User: The target is a DUF4325 domain-containing protein from Hymenobacteraceae.

Target sequence: MDARTIKLMDCVTGTSTNTEGLALSLVLLTELKDGNVVKLSLDGCTPMSSSFLNSSFGEVVEEVGMDVIKNQLRLVDYKPSEAKQIKDYLALVSSLVK

Starting minibinder: MKINIDEVYEKFGGSFEDVLDFLMKKFKELEREADKKFKDEEGSKKAKIIFRQIKIAYKKMEEAKKEDLSEEKKKSILYQLFQLYHYLAEILEQ

A model of the two together, with the target as the first chain:
């Protein structure tokens, strides 16, 4: 297992569209499926739309499940509101995927 | 941009490998364009995004060639790759 810091805003130009979320999901899935731990930095993160969340974190949880996310995805450099938004989103989506 | 995967498949005779080969060519063209544009490192954030995503696309296409995929997964992968290509092409033109 290898830990890797990835800055969200180095992967996408913004956080408002479905396509932007897709680009983030592809980066995350590549690392998570390889068994790597990802420290996802939210430094400089712009407000995340629901479209962005659906195509990014929604796609990730659908593909690898919450166990992988809990063990391998760590948020760093975040505002409390950003962490809450992502955690609330994941809780909602994981309850629907069951 | 909306992408109709059924129309794309029809152009390539329903061949997943042929569509992937087309996408590989498109991403290679995009990489060459990006190499030219960012030679002097103008827009270094854009360059970082584009080159990172191109590497991811290559890896995803290599994996897709080797995996035994359902038709649903094949269409999803092609849709994702076409969406990614257009996104990066737009960034490159800005």

Expert: All structures and outcomes here come from computation, and none has been checked by experiment.

User: The first trial changes binder Tyr87 to Met. What happens?

Expert: Tyr87, on helix 4, hydrogen-bonds to the target's Thr13, including its backbone, and rests against Thr19, Glu20 and Ala23. The variant ranks far lower and cannot be placed reliably on the target. Methionine has neither ring nor hydroxyl, so this site probably needs tyrosine's broad face, its polar tip, or both.

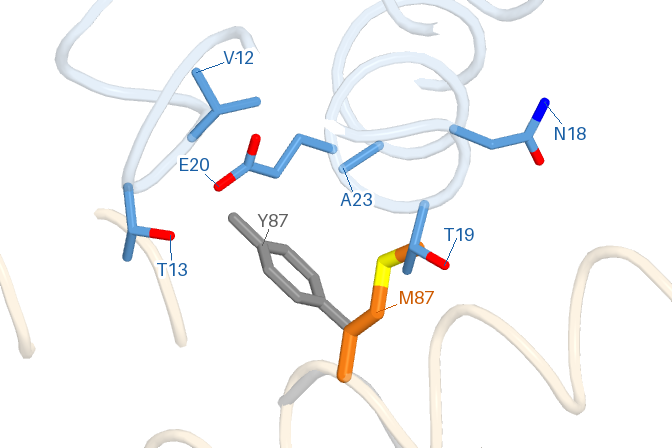
Tyr87 to Met, overlaid on the earlier pose near target Thr13, Thr19, Glu20 and Ala23, with the old side chain gray, the new one orange and target residues blue. Each close-up shows one of several predicted models, with close polar atoms joined by dashes; some don't hold up in repeat predictions, and the text doesn't count them.

User: What about Gln53 to Arg, Ile56 to Leu, Lys59 to Arg and Lys73 to Tyr together?

Expert: Gln53 hydrogen-bonds to the target backbone at Cys11 and Ala23, and Ile56 lies against target Leu26, Val27 and Thr30. Lys59 touches Thr30 and pairs with Asp34, while Lys73 only grazes target Glu63. The set is predicted to be highly damaging, leaving no trustworthy pose. Arginine may be unable to reproduce Gln53's backbone bonds, but no single change can be blamed.

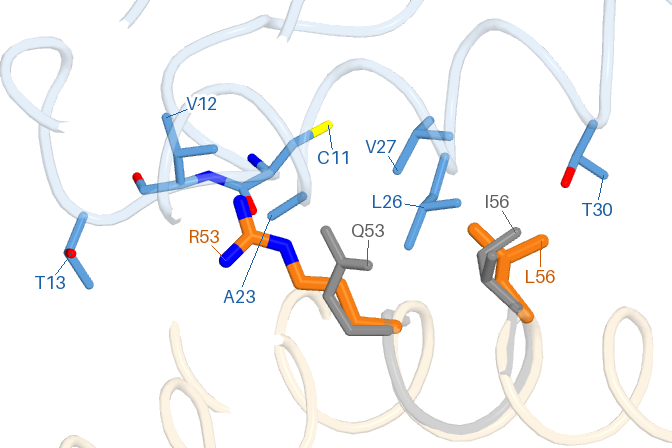
Gln53 to Arg and Ile56 to Leu, overlaid on the earlier pose near target Cys11, Ala23, Leu26 and Val27.

User: And Ser76 to Lys?

Expert: Ser76, on helix 4, has no lasting contact with the target. With lysine, the modelled interaction gets much stronger. Lys76 forms salt bridges with target Glu59, Glu62 and Glu63, an acidic patch that a long, positive side chain seems well suited to reach. Binder Gln80 also gains a hydrogen bond to Glu59, and Gln83 meets target Thr19. This design becomes the reference, the best so far, on which further changes are made.

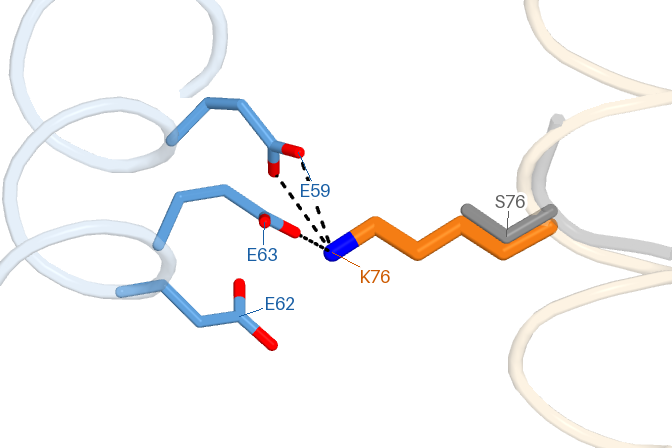
Ser76 to Lys beside target Glu59, Glu62 and Glu63.

User: How does Lys45 to Gln fare?

Expert: Lys45, on helix 3, only brushes target Met9, Val12 and Thr13. The variant is superior by the score. Gln45 hydrogen-bonds to the backbone of Met9, so its neutral amide probably fits this edge of the site better than lysine's flexible, charged end. The reference now includes it.

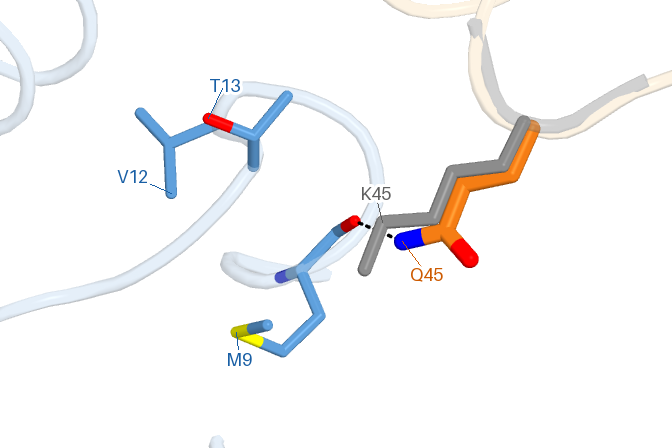
Lys45 to Gln near target Met9, Val12 and Thr13.

User: What does Arg52 to Tyr do?

Expert: Arg52, also on helix 3, leans on target Cys11 and Val27. The change is predicted to be tolerated, with no clear gain. Tyrosine covers the same residues, suggesting that arginine's charge is dispensable. Binder Lys60 loses touch with target Leu26, and Gln83 loses a hydrogen bond to Thr19. The reference keeps Arg52.

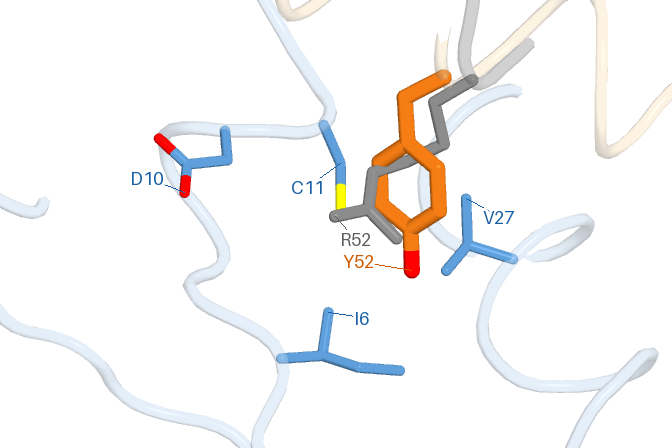
Arg52 to Tyr beside target Cys11 and Val27.

User: Suppose Lys48 to Pro comes with Arg52 to Ala?

Expert: Lys48 has only slight contact with target Asp10, while Arg52 covers Cys11 and Val27. This variant is expected to be a much weaker binder and is dropped. Neither new residue holds a contact, and the hydrogen bonds from binder Gln45 to Met9 and Gln83 to Thr19 disappear. Proline may distort helix 3 and alanine may leave a gap, but their effects cannot be separated.

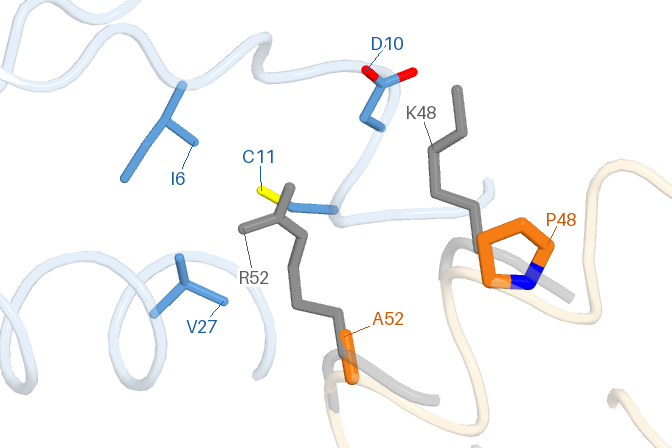
Arg52 to Ala and Lys48 to Pro near target Asp10, Cys11 and Val27.

User: What about Tyr87 to Val?

Expert: Tyr87 still bonds to target Thr13 and sits against Thr19, Glu20 and Ala23. Valine is far inferior by the score, and no dependable binding arrangement emerges. As with methionine, a nonpolar side chain alone seems unable to replace the ring and hydroxyl. Tyr87 stays.

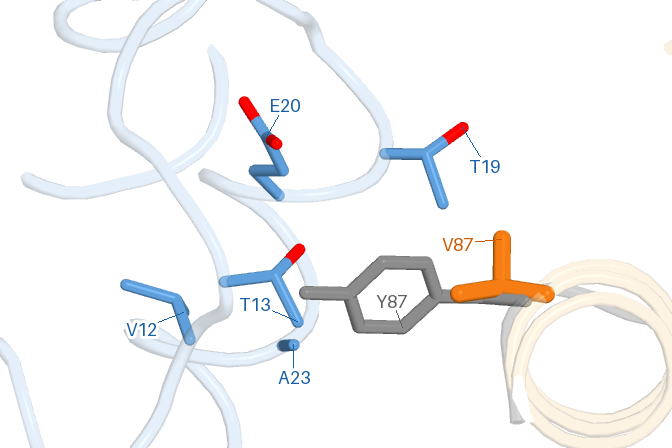
Tyr87 to Val, overlaid on the earlier pose near target Thr13, Thr19, Glu20 and Ala23.

User: And Lys60 to Pro?

Expert: Lys60, on helix 3, rests on target Leu26. The modelled interaction gets much weaker, so the reference stands. Pro60 loses that contact, although binder Leu84 now reaches target Ala23. Proline cannot donate the backbone hydrogen bond a helix relies on, so it probably disturbs the helix as well as uncovering Leu26.

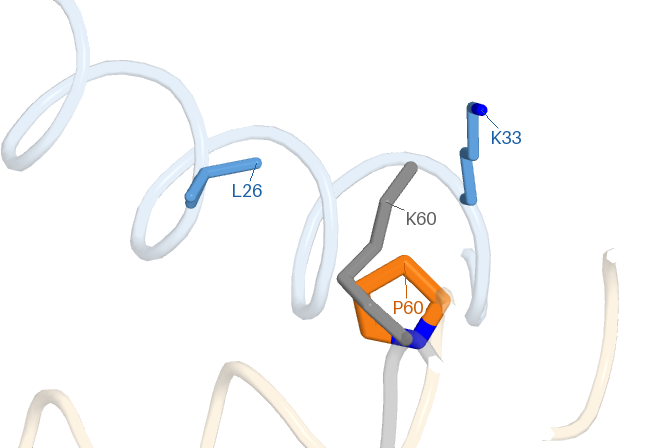
Lys60 to Pro near target Leu26 and Lys33.

User: How do Arg52 to Ile and Glu63 to Arg work out in the binder?

Expert: Arg52 touches target Cys11 and Val27. Binder Glu63 has no stable partner in the reference, though it lay near the like-charged target Asp34 in the starting design. The pair is predicted to be advantageous and is carried forward. Ile52 contacts target Asp10 instead, and Arg63 lies along Lys33 and forms a salt bridge with Asp34, while binder Lys76 lets go of Glu62. The charge reversal is a plausible source of the gain, but neither change is tried alone.

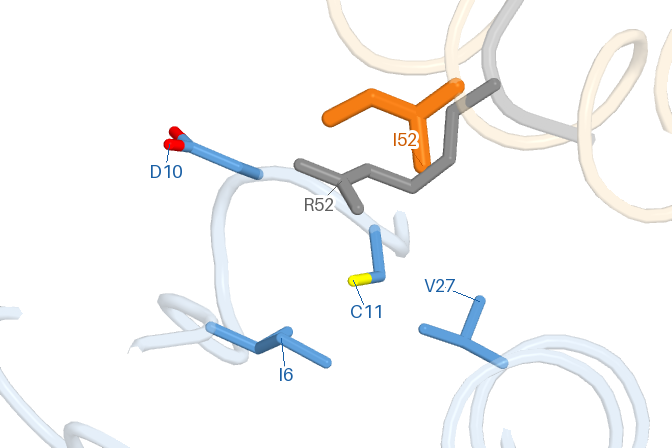
Arg52 to Ile near target Asp10, Cys11 and Val27.

User: What follows from Gln45 to Ala with Gln80 to Glu?

Expert: Gln45 now hydrogen-bonds to target Asp10 as well as the Met9 backbone. Gln80 touches target Leu22 and hydrogen-bonds to Glu59. The variant ranks lower and is set aside. Ala45 makes no lasting contact, and Glu80 stays on Leu22 but puts a negative charge beside Glu59. Binder Ile49 also loses contact with Asp10, and Gln83 its bond to Thr19. Lost hydrogen bonds and repulsion could both contribute.

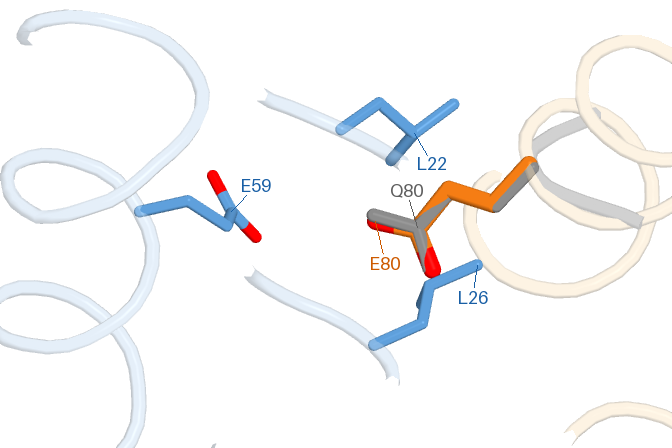
Gln80 to Glu near target Leu22, Leu26 and Glu59.

User: And Tyr79 to Ile?

Expert: Tyr79, on helix 4, does not engage the target steadily. The ranking is essentially unchanged, and the reference keeps tyrosine. Ile79 does not engage it either. The bond from binder Gln83 to target Thr19 disappears, apparently at little cost.

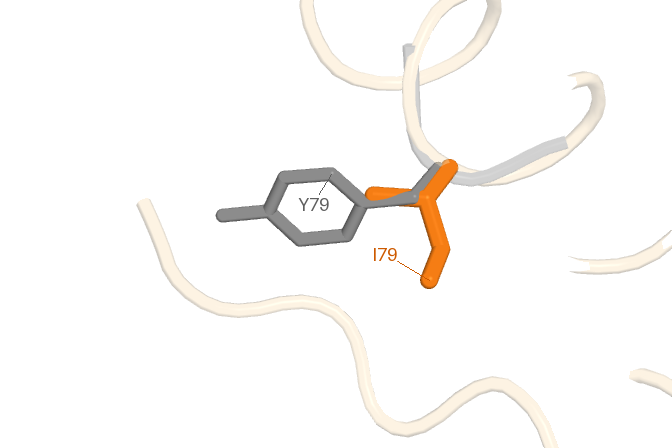
Tyr79 to Ile, with no target residue close enough to be drawn.

User: What about combining Gln45 to Arg, Ile49 to Pro, Gln53 to Lys and Lys76 to Trp?

Expert: Gln45 bonds to target Met9 and Asp10, and Ile49 covers Asp10 through Thr13. Gln53 bonds to the Cys11 and Ala23 backbone, and Lys76 pairs with target Glu59 and Glu63. The combination is expected to be a far weaker binder, with no credible pose, and is discarded. It replaces both bonding amides, puts proline in a helix and removes the charge facing the acidic patch, any of which might be costly.

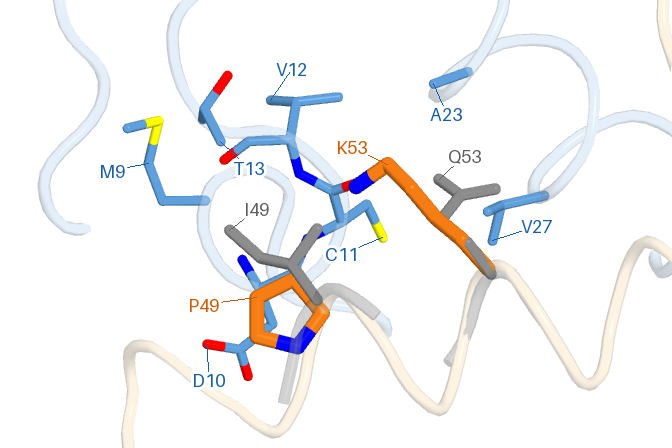
Gln53 to Lys and Ile49 to Pro, overlaid on the earlier pose near target Cys11, Val12, Thr13 and Ala23.

User: How about Met1 to Ser, Glu17 to Lys, Lys60 to Ile and Glu72 to Arg?

Expert: Of these, only Lys60 has a steady target contact, with Leu26. The modelled interaction gets stronger, and the reference takes all four changes. Ile60 stays on Leu26, which binder Gln80 now touches too, while the Ile49 contact with Asp10 and the Gln83 bond to Thr19 lapse. Ser1, Lys17 and Arg72 hold no contacts. Isoleucine may suit the leucine better, or added positive charge may complement the target's acidic patches; this trial cannot distinguish them.

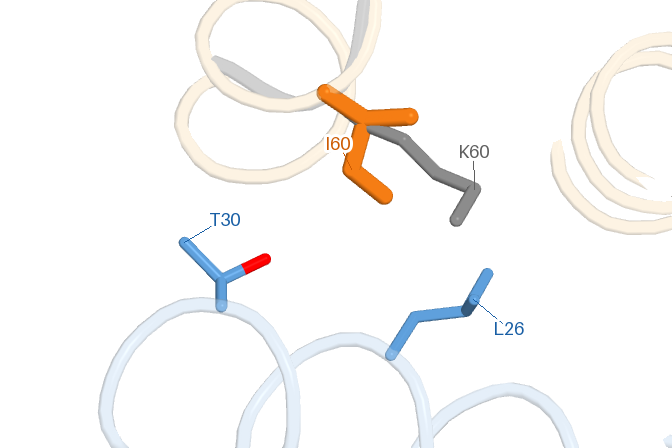
Lys60 to Ile near target Leu26 and Thr30.

User: What happens with Ile49 to Val plus Gln83 to Met?

Expert: Ile49 sits against target Cys11, Val12 and Thr13, and Gln83 against Leu22. The pair ranks about level with the reference and is not adopted. Both new residues keep those contacts, and the Val49 backbone hydrogen-bonds to that of target Asp10. Binder Gln45 trades its Asp10 bond for one to the Val12 backbone.

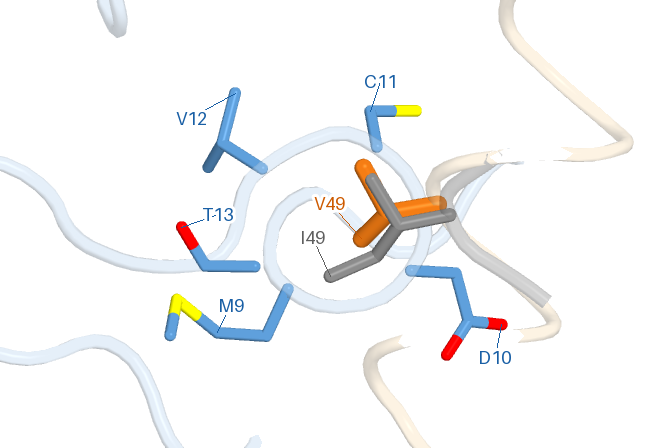
Ile49 to Val beside target Met9 through Thr13.

User: And Ile49 to Val alone?

Expert: Ile49 has those same neighbours, target Cys11 through Thr13. Valine is predicted to be tolerated, without a clear advantage, so isoleucine stays. The backbone bond to Asp10 and the switch at binder Gln45 recur, tying both to this change. Either branched, nonpolar side chain seems to fit.

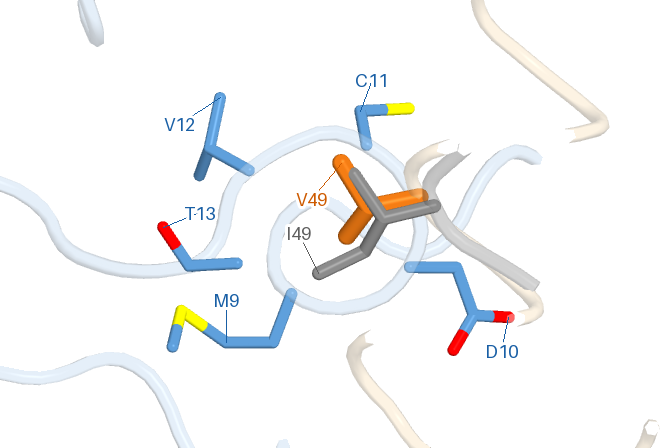
Ile49 to Val on its own, near target Asp10, Cys11, Val12 and Thr13.

User: What about Gln83 to Met alone?

Expert: Gln83 lies against target Leu22. The modelled interaction stays much the same, as does the reference. Met83 keeps that contact, and binder Ile49 regains one with target Asp10. The amide at position 83 appears unnecessary.

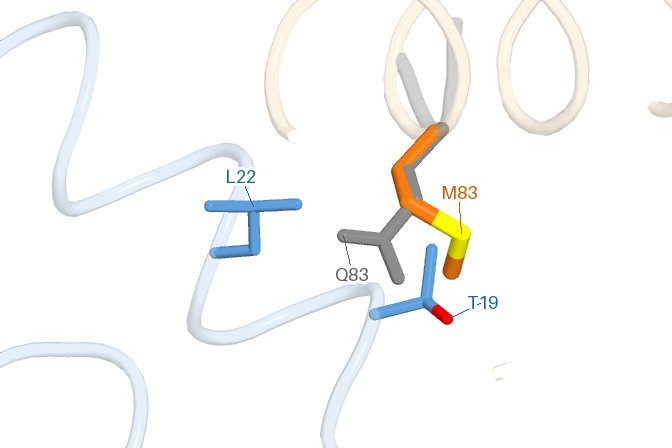
Gln83 to Met near target Thr19 and Leu22.

User: Which design is best overall?

Expert: It is the reference carrying Met1 to Ser, Glu17 to Lys, Lys45 to Gln, Arg52 to Ile, Lys60 to Ile, Glu63 to Arg, Glu72 to Arg and Ser76 to Lys. It ranks far higher than the starting design, and its interface is predicted with confidence.

Final sequence: SKINIDEVYEKFGGSFKDVLDFLMKKFKELEREADKKFKDEEGSQKAKIIFIQIKIAYKIMERAKKEDLSERKKKKILYQLFQLYHYLAEILEQ

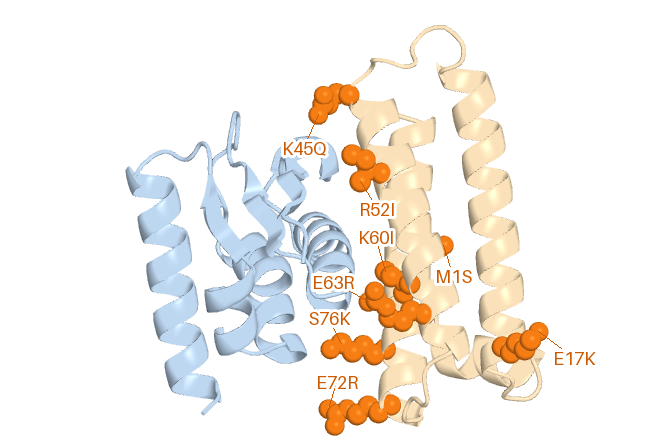
The whole final complex, with the target pale blue, the binder pale orange and side chains that differ from the start as orange spheres.

User: What does this target want from a binder?

Expert: The predictions favor an interface carried by helices 3 and 4. At its centre, binder Tyr87 supplies a ring and hydrogen bonds at target Thr13, and Gln53 bonds to the backbone at Cys11 and Ala23, though Gln53 is never changed alone. Branched, nonpolar side chains fit at position 49, against target Cys11 through Thr13, and at 56 and 60, against Leu26.

Around the edges, they favor positive side chains facing the target's acids: most clearly Lys76 at Glu59 and Glu63, and probably Arg63 at Asp34. Binder Lys48 and Lys59 add salt bridges to target Asp10 and Glu31. A neutral amide suits position 45, beside the Met9 backbone, and probably position 80, beside Glu59. Positions 52, 79 and 83 allow some variety.

The predictions argue against swapping Tyr87 for an aliphatic residue or putting proline into helix 3. Less firmly, they discourage long, positive side chains at 53 and negative charge next to target Glu59.